The starting design was a 114-residue nanobody modelled against helices of a bacterial four helix bundle protein. All structures and binding outcomes here were computed, not measured.

Target: MEKSTSFPSEEKFCLIDQLRRAAVTITSNIAEGFNRKTPLDKIHFYYTAISSVSEIQSQLYIAHDLQYITVKTFSNLMSESVEIHKLINGLIKYMKNHT

Starting nanobody: QVQLQESGGGLVQAGGSLRLSCAASGSSLSLRIVGWYRQAPGKQREFVAISVLSLTDYAGSVKGRFTISRDNAKNTVYLQMNSLEPEDTAVYYCNVDVDGREYWGQGTQVTVSA

Numbering is sequential along each chain rather than by an antibody scheme. The binder's Ile33 in CDR1 and Ile50, Val52, Leu53 and Leu55 in CDR2 covered a largely nonpolar target patch: Ile30, Ala31, Phe34, Leu87, Gly90, Leu91 and Tyr94. Around it, binder Arg32, Asp97 and Asp99 formed salt bridges with target Glu83, Lys93 and Lys86, respectively, although Asp99 also lay near the like-charged Glu83. Each design below was made from the baseline, meaning the best design up to that point, and compared with it.

## Design 1: Thr56Val

Thr56Val gave a predicted interface about as good as the baseline's, and was not kept. Both residues only grazed target Phe34 from CDR2. Valine has nearly threonine's shape, so the hydroxyl it replaced was probably contributing little.

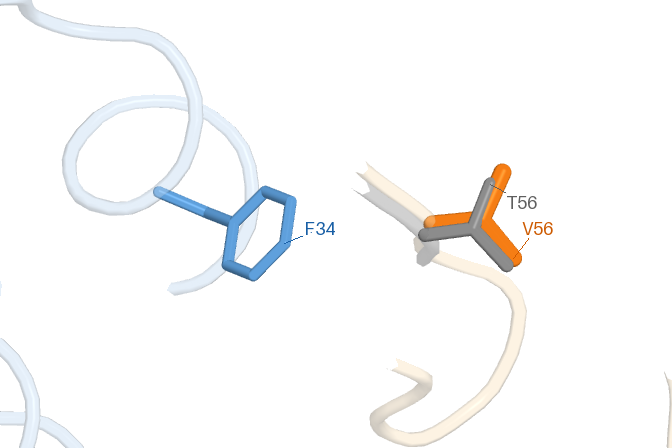
Thr56Val near target Phe34, with the old side chain gray, the new one orange and target residues blue. Here and below, any dashes link polar atoms that lie close in one sampled model; the discussion ignores those that don't recur across predictions.

## Design 2: Ile33Val, Ile50Asp, Arg101Glu

The Ile33Val, Ile50Asp, Arg101Glu variant lost much of its predicted affinity. The nanobody moved to a different pose, with positions 33 and 50 against target Val71 and position 101 no longer brushing Lys93. Burying aspartate against target Phe34 and Tyr94 would be costly, which may explain the move, but no mutation was isolated.

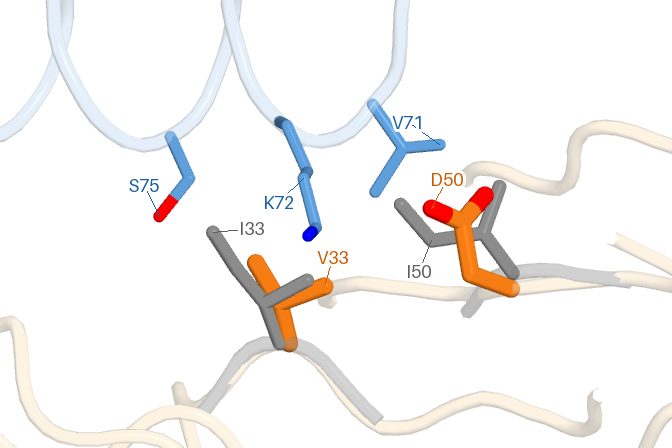
Ile33Val and Ile50Asp with target Val71, Lys72 and Ser75, the old binder overlaid on the new pose.

## Design 3: Ile33Leu, Ile50Leu, Thr56Ile

Versus the baseline, Ile33Leu, Ile50Leu and Thr56Ile together were predicted to bind better, and all three were carried forward. Leu33 added target Leu87 to its contacts with Gly90 and Leu91, Leu50 still rested on Phe34 and Tyr94, and Ile56 skimmed Phe34. Leucine branches farther from the backbone than isoleucine and may fit this patch more closely.

Binder Asp57 also gained a hydrogen bond to target Tyr94. Asp99 gained one to target Asn89, giving up both its Lys86 salt bridge and its unfavorable approach to Glu83. The credit belongs to the set as a whole.

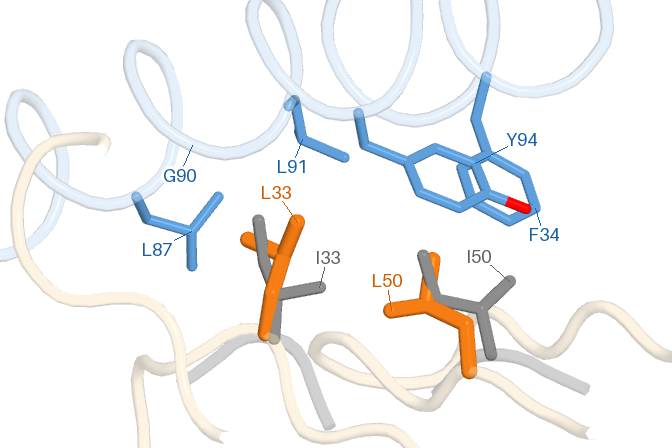
Ile33Leu and Ile50Leu with target Phe34, Leu87, Gly90, Leu91 and Tyr94.

## Design 4: Gly100Phe

Following Gly100Phe, the target was expected to be bound far more weakly. The glycine backbone in CDR3 had hydrogen bonded to target Lys93. Phenylalanine instead leaned on target Asn89, which lost its bond to binder Asp99. New salt bridges from binder Asp97 and Glu102 to Lys93 did not compensate, perhaps because the loop needs glycine's flexibility.

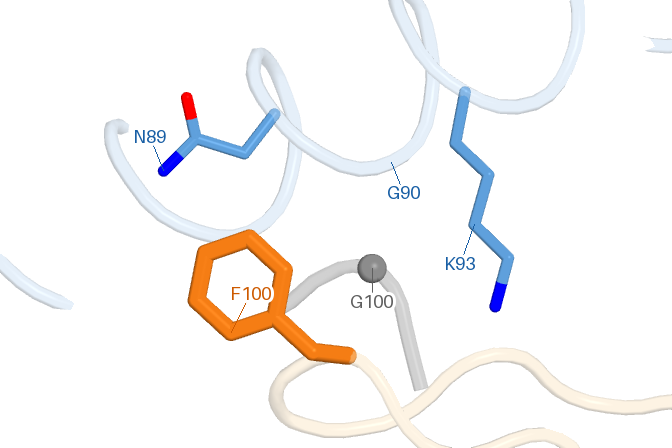
Gly100Phe with target Asn89, Gly90 and Lys93.

## Design 5: Asp57Tyr, Gly100Tyr, Glu102Arg

The predicted interface with Asp57Tyr, Gly100Tyr and Glu102Arg was far poorer, and no reliable pose emerged. These mutations removed the carboxylate that bonded to target Tyr94, replaced the loop glycine and put a positive charge where Glu102 had touched target Lys93. Any could have contributed.

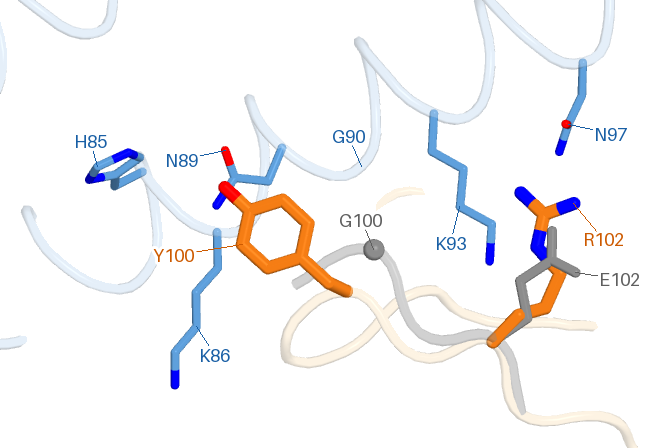
Gly100Tyr and Glu102Arg overlaid on the earlier pose, with target Asn89, Gly90 and Lys93.

## Design 6: Leu33Val, Asp99Asn, Gly100Phe

The Leu33Val, Asp99Asn, Gly100Phe variant dropped sharply in predicted affinity and could not be placed with confidence. Valine offers less reach toward target Leu87, and asparagine removes the charge beside target Lys86. Gly100Phe had already been damaging alone, so this says little about the other two.

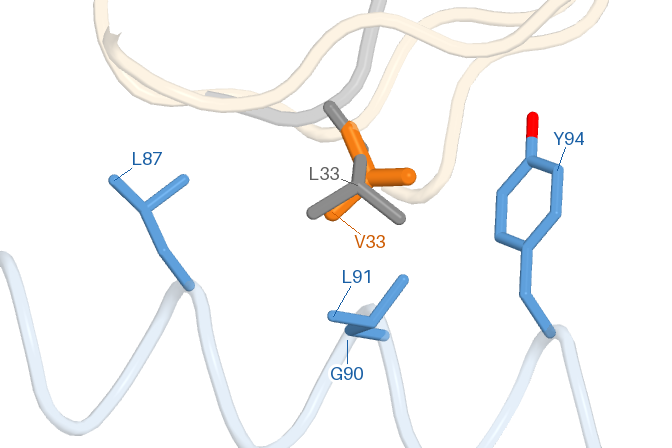
Leu33Val with target Leu87, Gly90, Leu91 and Tyr94.

## Design 7: Leu55Phe

Against the baseline, Leu55Phe was predicted to bind far worse. Leucine had nestled against target Ile30, Ala31 and Phe34, whereas the variant had no dependable pose. Hydrophobicity alone seemed insufficient, and the rigid ring may not fit.

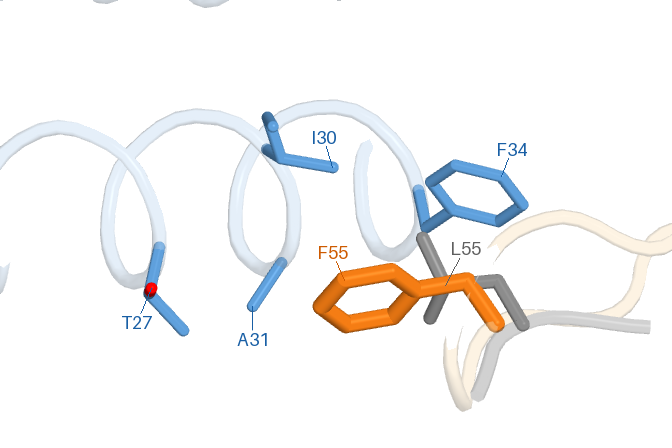
Leu55Phe with target Thr27, Ile30, Ala31 and Phe34.

## Design 8: Leu33Val, Val52Leu, Gly100Phe

With Leu33Val, Val52Leu and Gly100Phe, much weaker binding was expected, and the pose was uncertain. Binder Val52 had sat against target Phe34 and Leu87, where leucine might be crowded, but Gly100Phe again confounded the comparison.

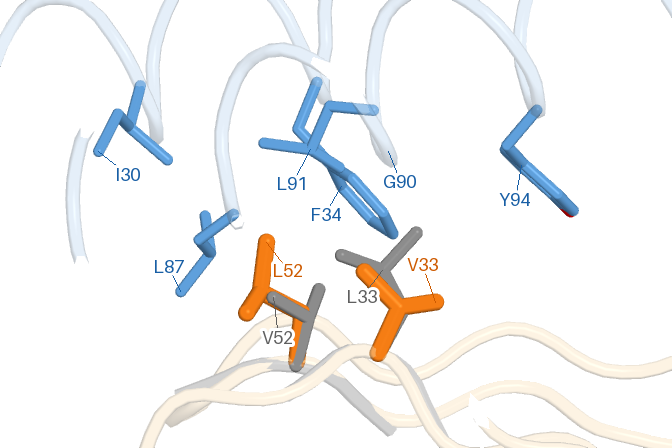
Val52Leu and Leu33Val overlaid on the earlier pose, with target Phe34, Leu87 and Leu91.

## Design 9: Glu102Asp

Glu102Asp improved the predicted interface and joined the baseline. In CDR3, glutamate had merely lain against target Lys93, while aspartate formed a salt bridge with it. Binder Asp97 paired with the same lysine, and the Gly100 backbone bond to it was lost. Being one carbon shorter, aspartate probably held its charge in a better position.

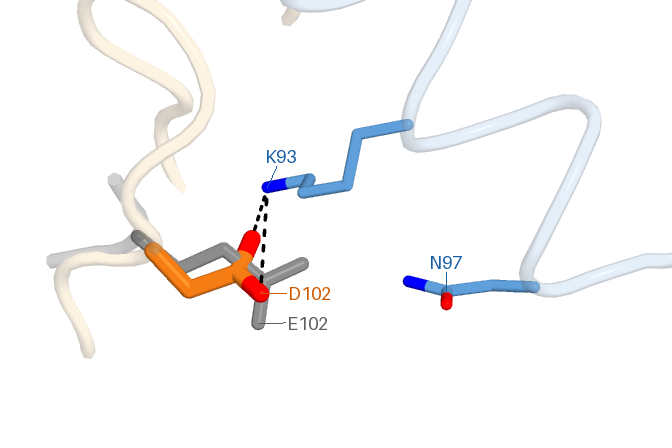
Glu102Asp with target Lys93 and Asn97.

## Design 10: Leu31Phe, Leu55Arg, Asp57Ser

The Leu31Phe, Leu55Arg, Asp57Ser variant fell steeply in predicted affinity, leaving no trustworthy pose. Arginine brought charge to the nonpolar site at target Ile30, Ala31 and Phe34, serine shortened the hydrogen-bond partner of target Tyr94, and phenylalanine enlarged a lightly contacting CDR1 residue. Their effects could not be separated.

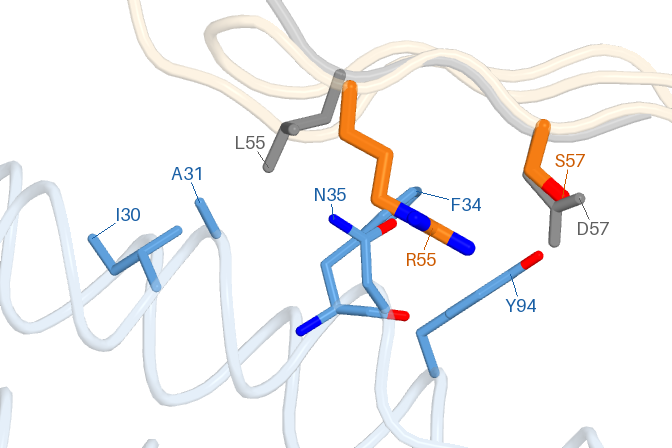
Leu55Arg and Asp57Ser overlaid on the earlier pose, with target Ile30, Ala31, Phe34 and Tyr94.

## Design 11: Asp97His

Relative to the baseline, Asp97His was computed to bind far worse, without a settled pose. Binder Asp97 had formed a salt bridge with target Lys93, which a bulkier, mostly neutral histidine presumably could not replace.

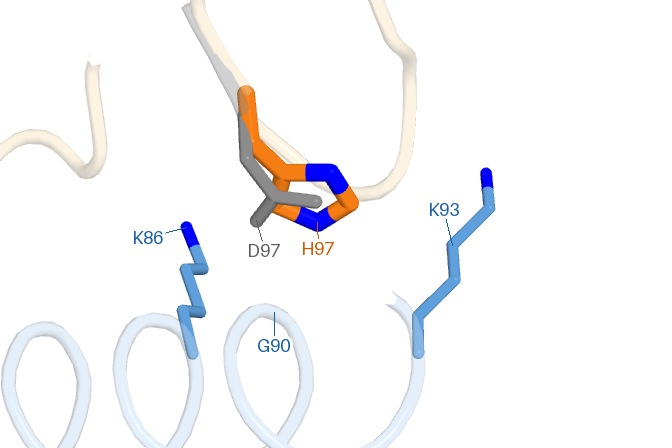
Asp97His with target Lys86, Gly90 and Lys93.

## Design 12: Ile56Asn

After Ile56Asn, the target was expected to be held far less well. Position 56 still just grazed target Phe34, so its own contact does not explain this. Elsewhere, binder Leu33 lost target Leu87, Asp57 lost its bond to Tyr94, and Asp99 again approached Glu83. Threonine, valine and isoleucine all branch at the beta carbon, which may help shape CDR2 in a way asparagine cannot.

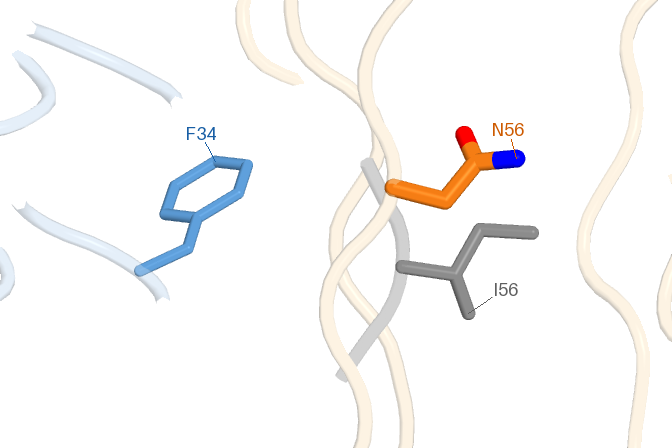
Ile56Asn near target Phe34.

## Design 13: Asp102Tyr

The modelled interface with Asp102Tyr was far weaker. Tyrosine lay against target Lys93 without the salt bridge, and binder Asp99 left target Asn89 for Lys86 and Glu83. The Gly100 backbone bond returned, but a well-placed charge at 102 apparently mattered more.

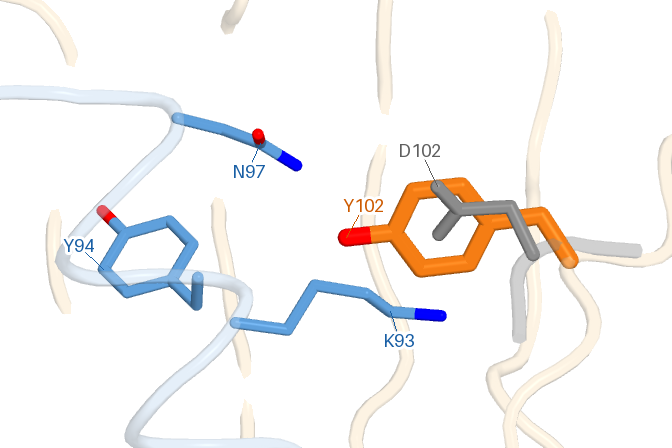
Asp102Tyr with target Lys93, Tyr94 and Asn97.

## Design 14: Leu33Thr, Leu55Thr, Asp99Arg

The Leu33Thr, Leu55Thr, Asp99Arg variant lost predicted affinity heavily and had no convincing pose. Two leucines on the nonpolar patch became smaller and more polar, while arginine put a like charge beside target Lys86. Each is a plausible cause.

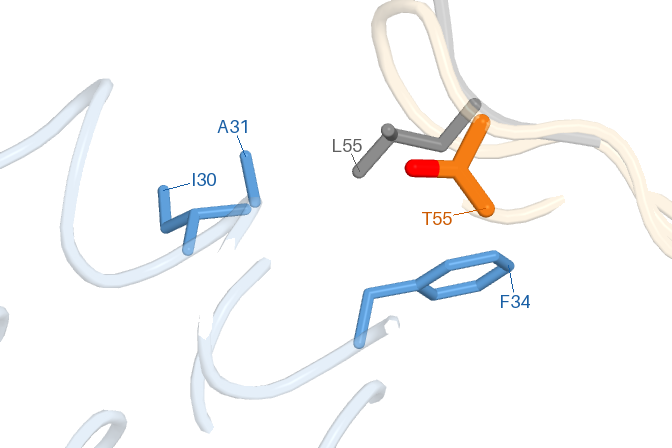
Leu55Thr overlaid on the earlier pose, with target Ile30, Ala31 and Phe34.

## Design 15: Leu33Ile, Val52Ala, Ile56Gln

Compared with the baseline, Leu33Ile, Val52Ala and Ile56Gln together were predicted to bind worse. Ile33 kept leucine's contacts and Gln56 still brushed target Phe34, but Ala52 lost valine's hold on target Phe34 and Leu87, only skimming Leu91. Binder Asp99 also lost its bond to target Asn89. A gap at 52 is one possible explanation, though it was not tested alone.

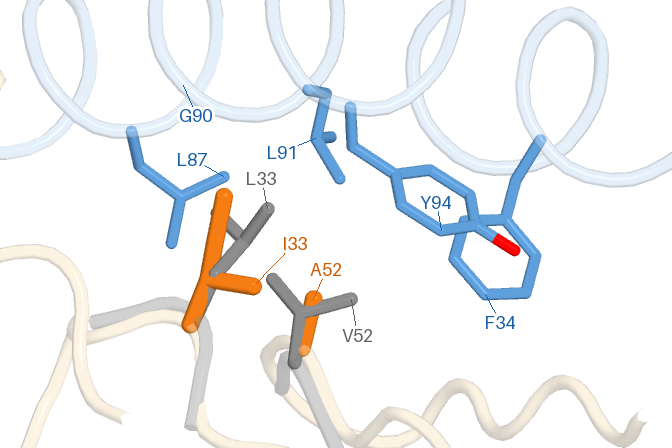
Leu33Ile and Val52Ala with target Phe34, Leu87 and Leu91.

## Design 16: Asp97Glu

Following Asp97Glu, weaker binding was expected. Glutamate kept the charge yet lost the salt bridge, making only glancing contact with target Gly90 and Lys93, and binder Asp99 let go of target Asn89. As at 102, side-chain length seemed to matter alongside charge.

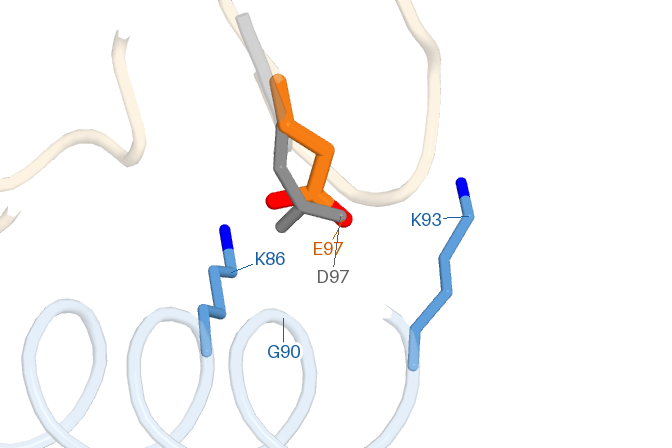
Asp97Glu with target Lys86, Gly90 and Lys93.

## Design 17: Leu31Thr

Leu31Thr gave a far poorer predicted interface, with no reliable pose. Leucine had only lightly touched target Glu80, Glu83, Ile84 and Leu87, which hardly explains so large a loss. It may support the shape of CDR1.

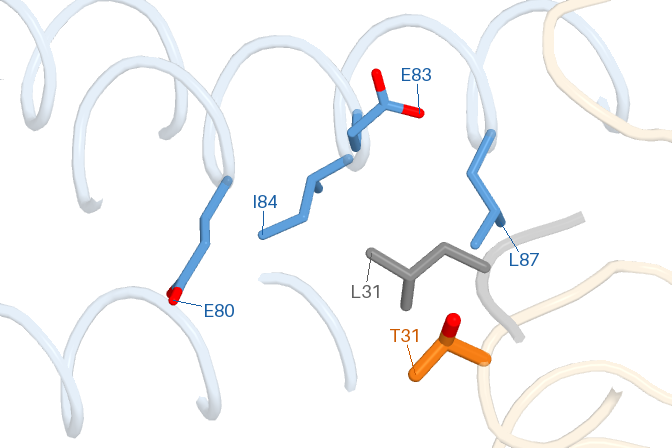
Leu31Thr with target Glu80, Glu83, Ile84 and Leu87.

## Design 18: Leu31Ile, Leu33Thr, Arg101Gln

The Leu31Ile, Leu33Thr, Arg101Gln variant showed a large loss of predicted affinity and could not be confidently placed. Arg101 had been marginal to target Lys93, so altering both CDR1 leucines near target Leu87 is the likelier cause, though unproven.

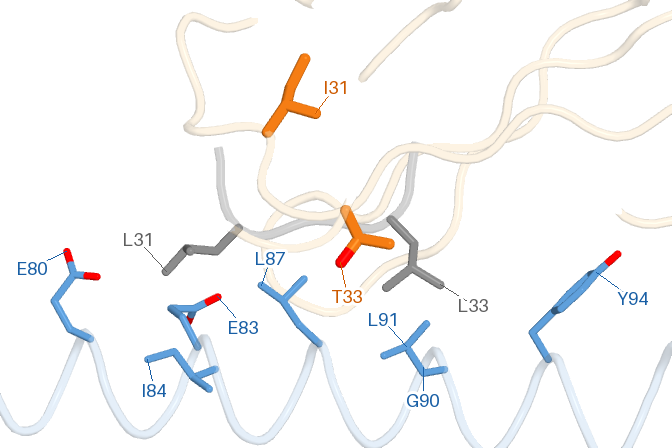
Leu33Thr and Leu31Ile with target Ile84, Leu87, Gly90 and Leu91.

## Design 19: Arg32Lys

Versus the baseline, Arg32Lys was predicted to bind far worse. Lysine kept the salt bridge from CDR1 to target Glu83, while binder Val52 gained target Leu91 and Asp99 lost its bond to Asn89. These shifts do not clearly account for the drop, although arginine's broader hydrogen-bonding group may anchor the loop better.

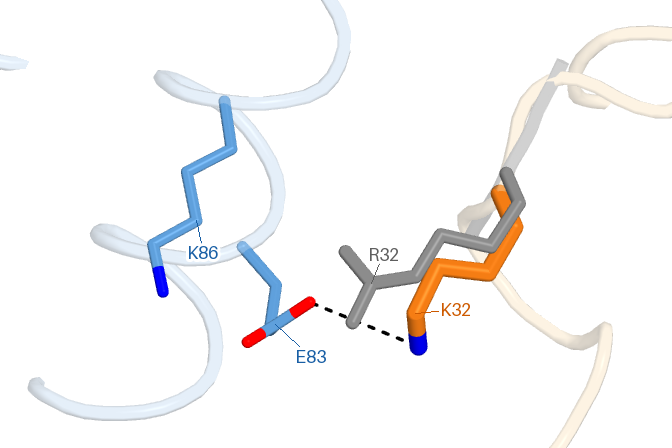
Arg32Lys with target Glu83 and Lys86.

## What this target wants from a binder

Design 9 was the best overall, carrying Ile33Leu, Ile50Leu, Thr56Ile and Glu102Asp. It was predicted to bind far better than the starting nanobody, with a confidently modelled interface.

Final nanobody: QVQLQESGGGLVQAGGSLRLSCAASGSSLSLRLVGWYRQAPGKQREFVALSVLSLIDYAGSVKGRFTISRDNAKNTVYLQMNSLEPEDTAVYYCNVDVDGRDYWGQGTQVTVSA

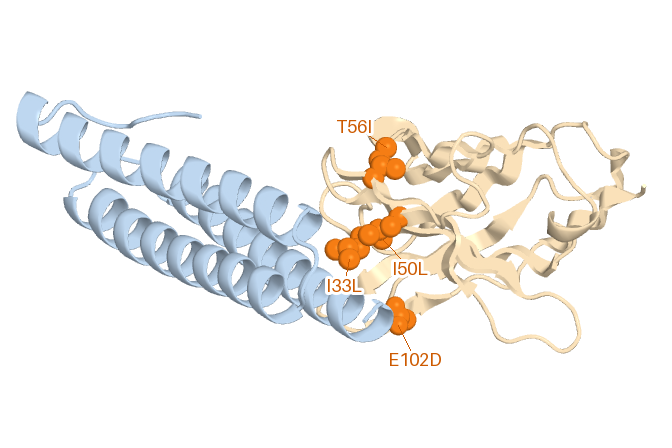
The final complex, with the target pale blue, the binder pale orange and side chains that differ from the start as orange spheres.

The predictions favor medium-sized aliphatic side chains over the target patch around Phe34, Leu87, Leu91 and Tyr94. Binder Leu33, Leu50, Val52, Leu53 and Leu55 supplied these, with framework Phe47 against target Tyr94 and His98. They also favor leucine at binder position 31 and a beta-branched residue at 56, despite their light contacts.

Around that core, the predictions favor precisely placed polar groups: binder Arg32 at target Glu83, Asp57 at Tyr94, Asp99 at Lys86 and Asn89, and the short acids Asp97 and Asp102 at Lys93. They argue against aromatic rings at binder positions 55, 100 and 102, and, less certainly because those mutations came in groups, against charged or small residues on the nonpolar patch. Keeping the charge was no guarantee, since lysine at 32 and glutamate at 97 both lowered predicted binding.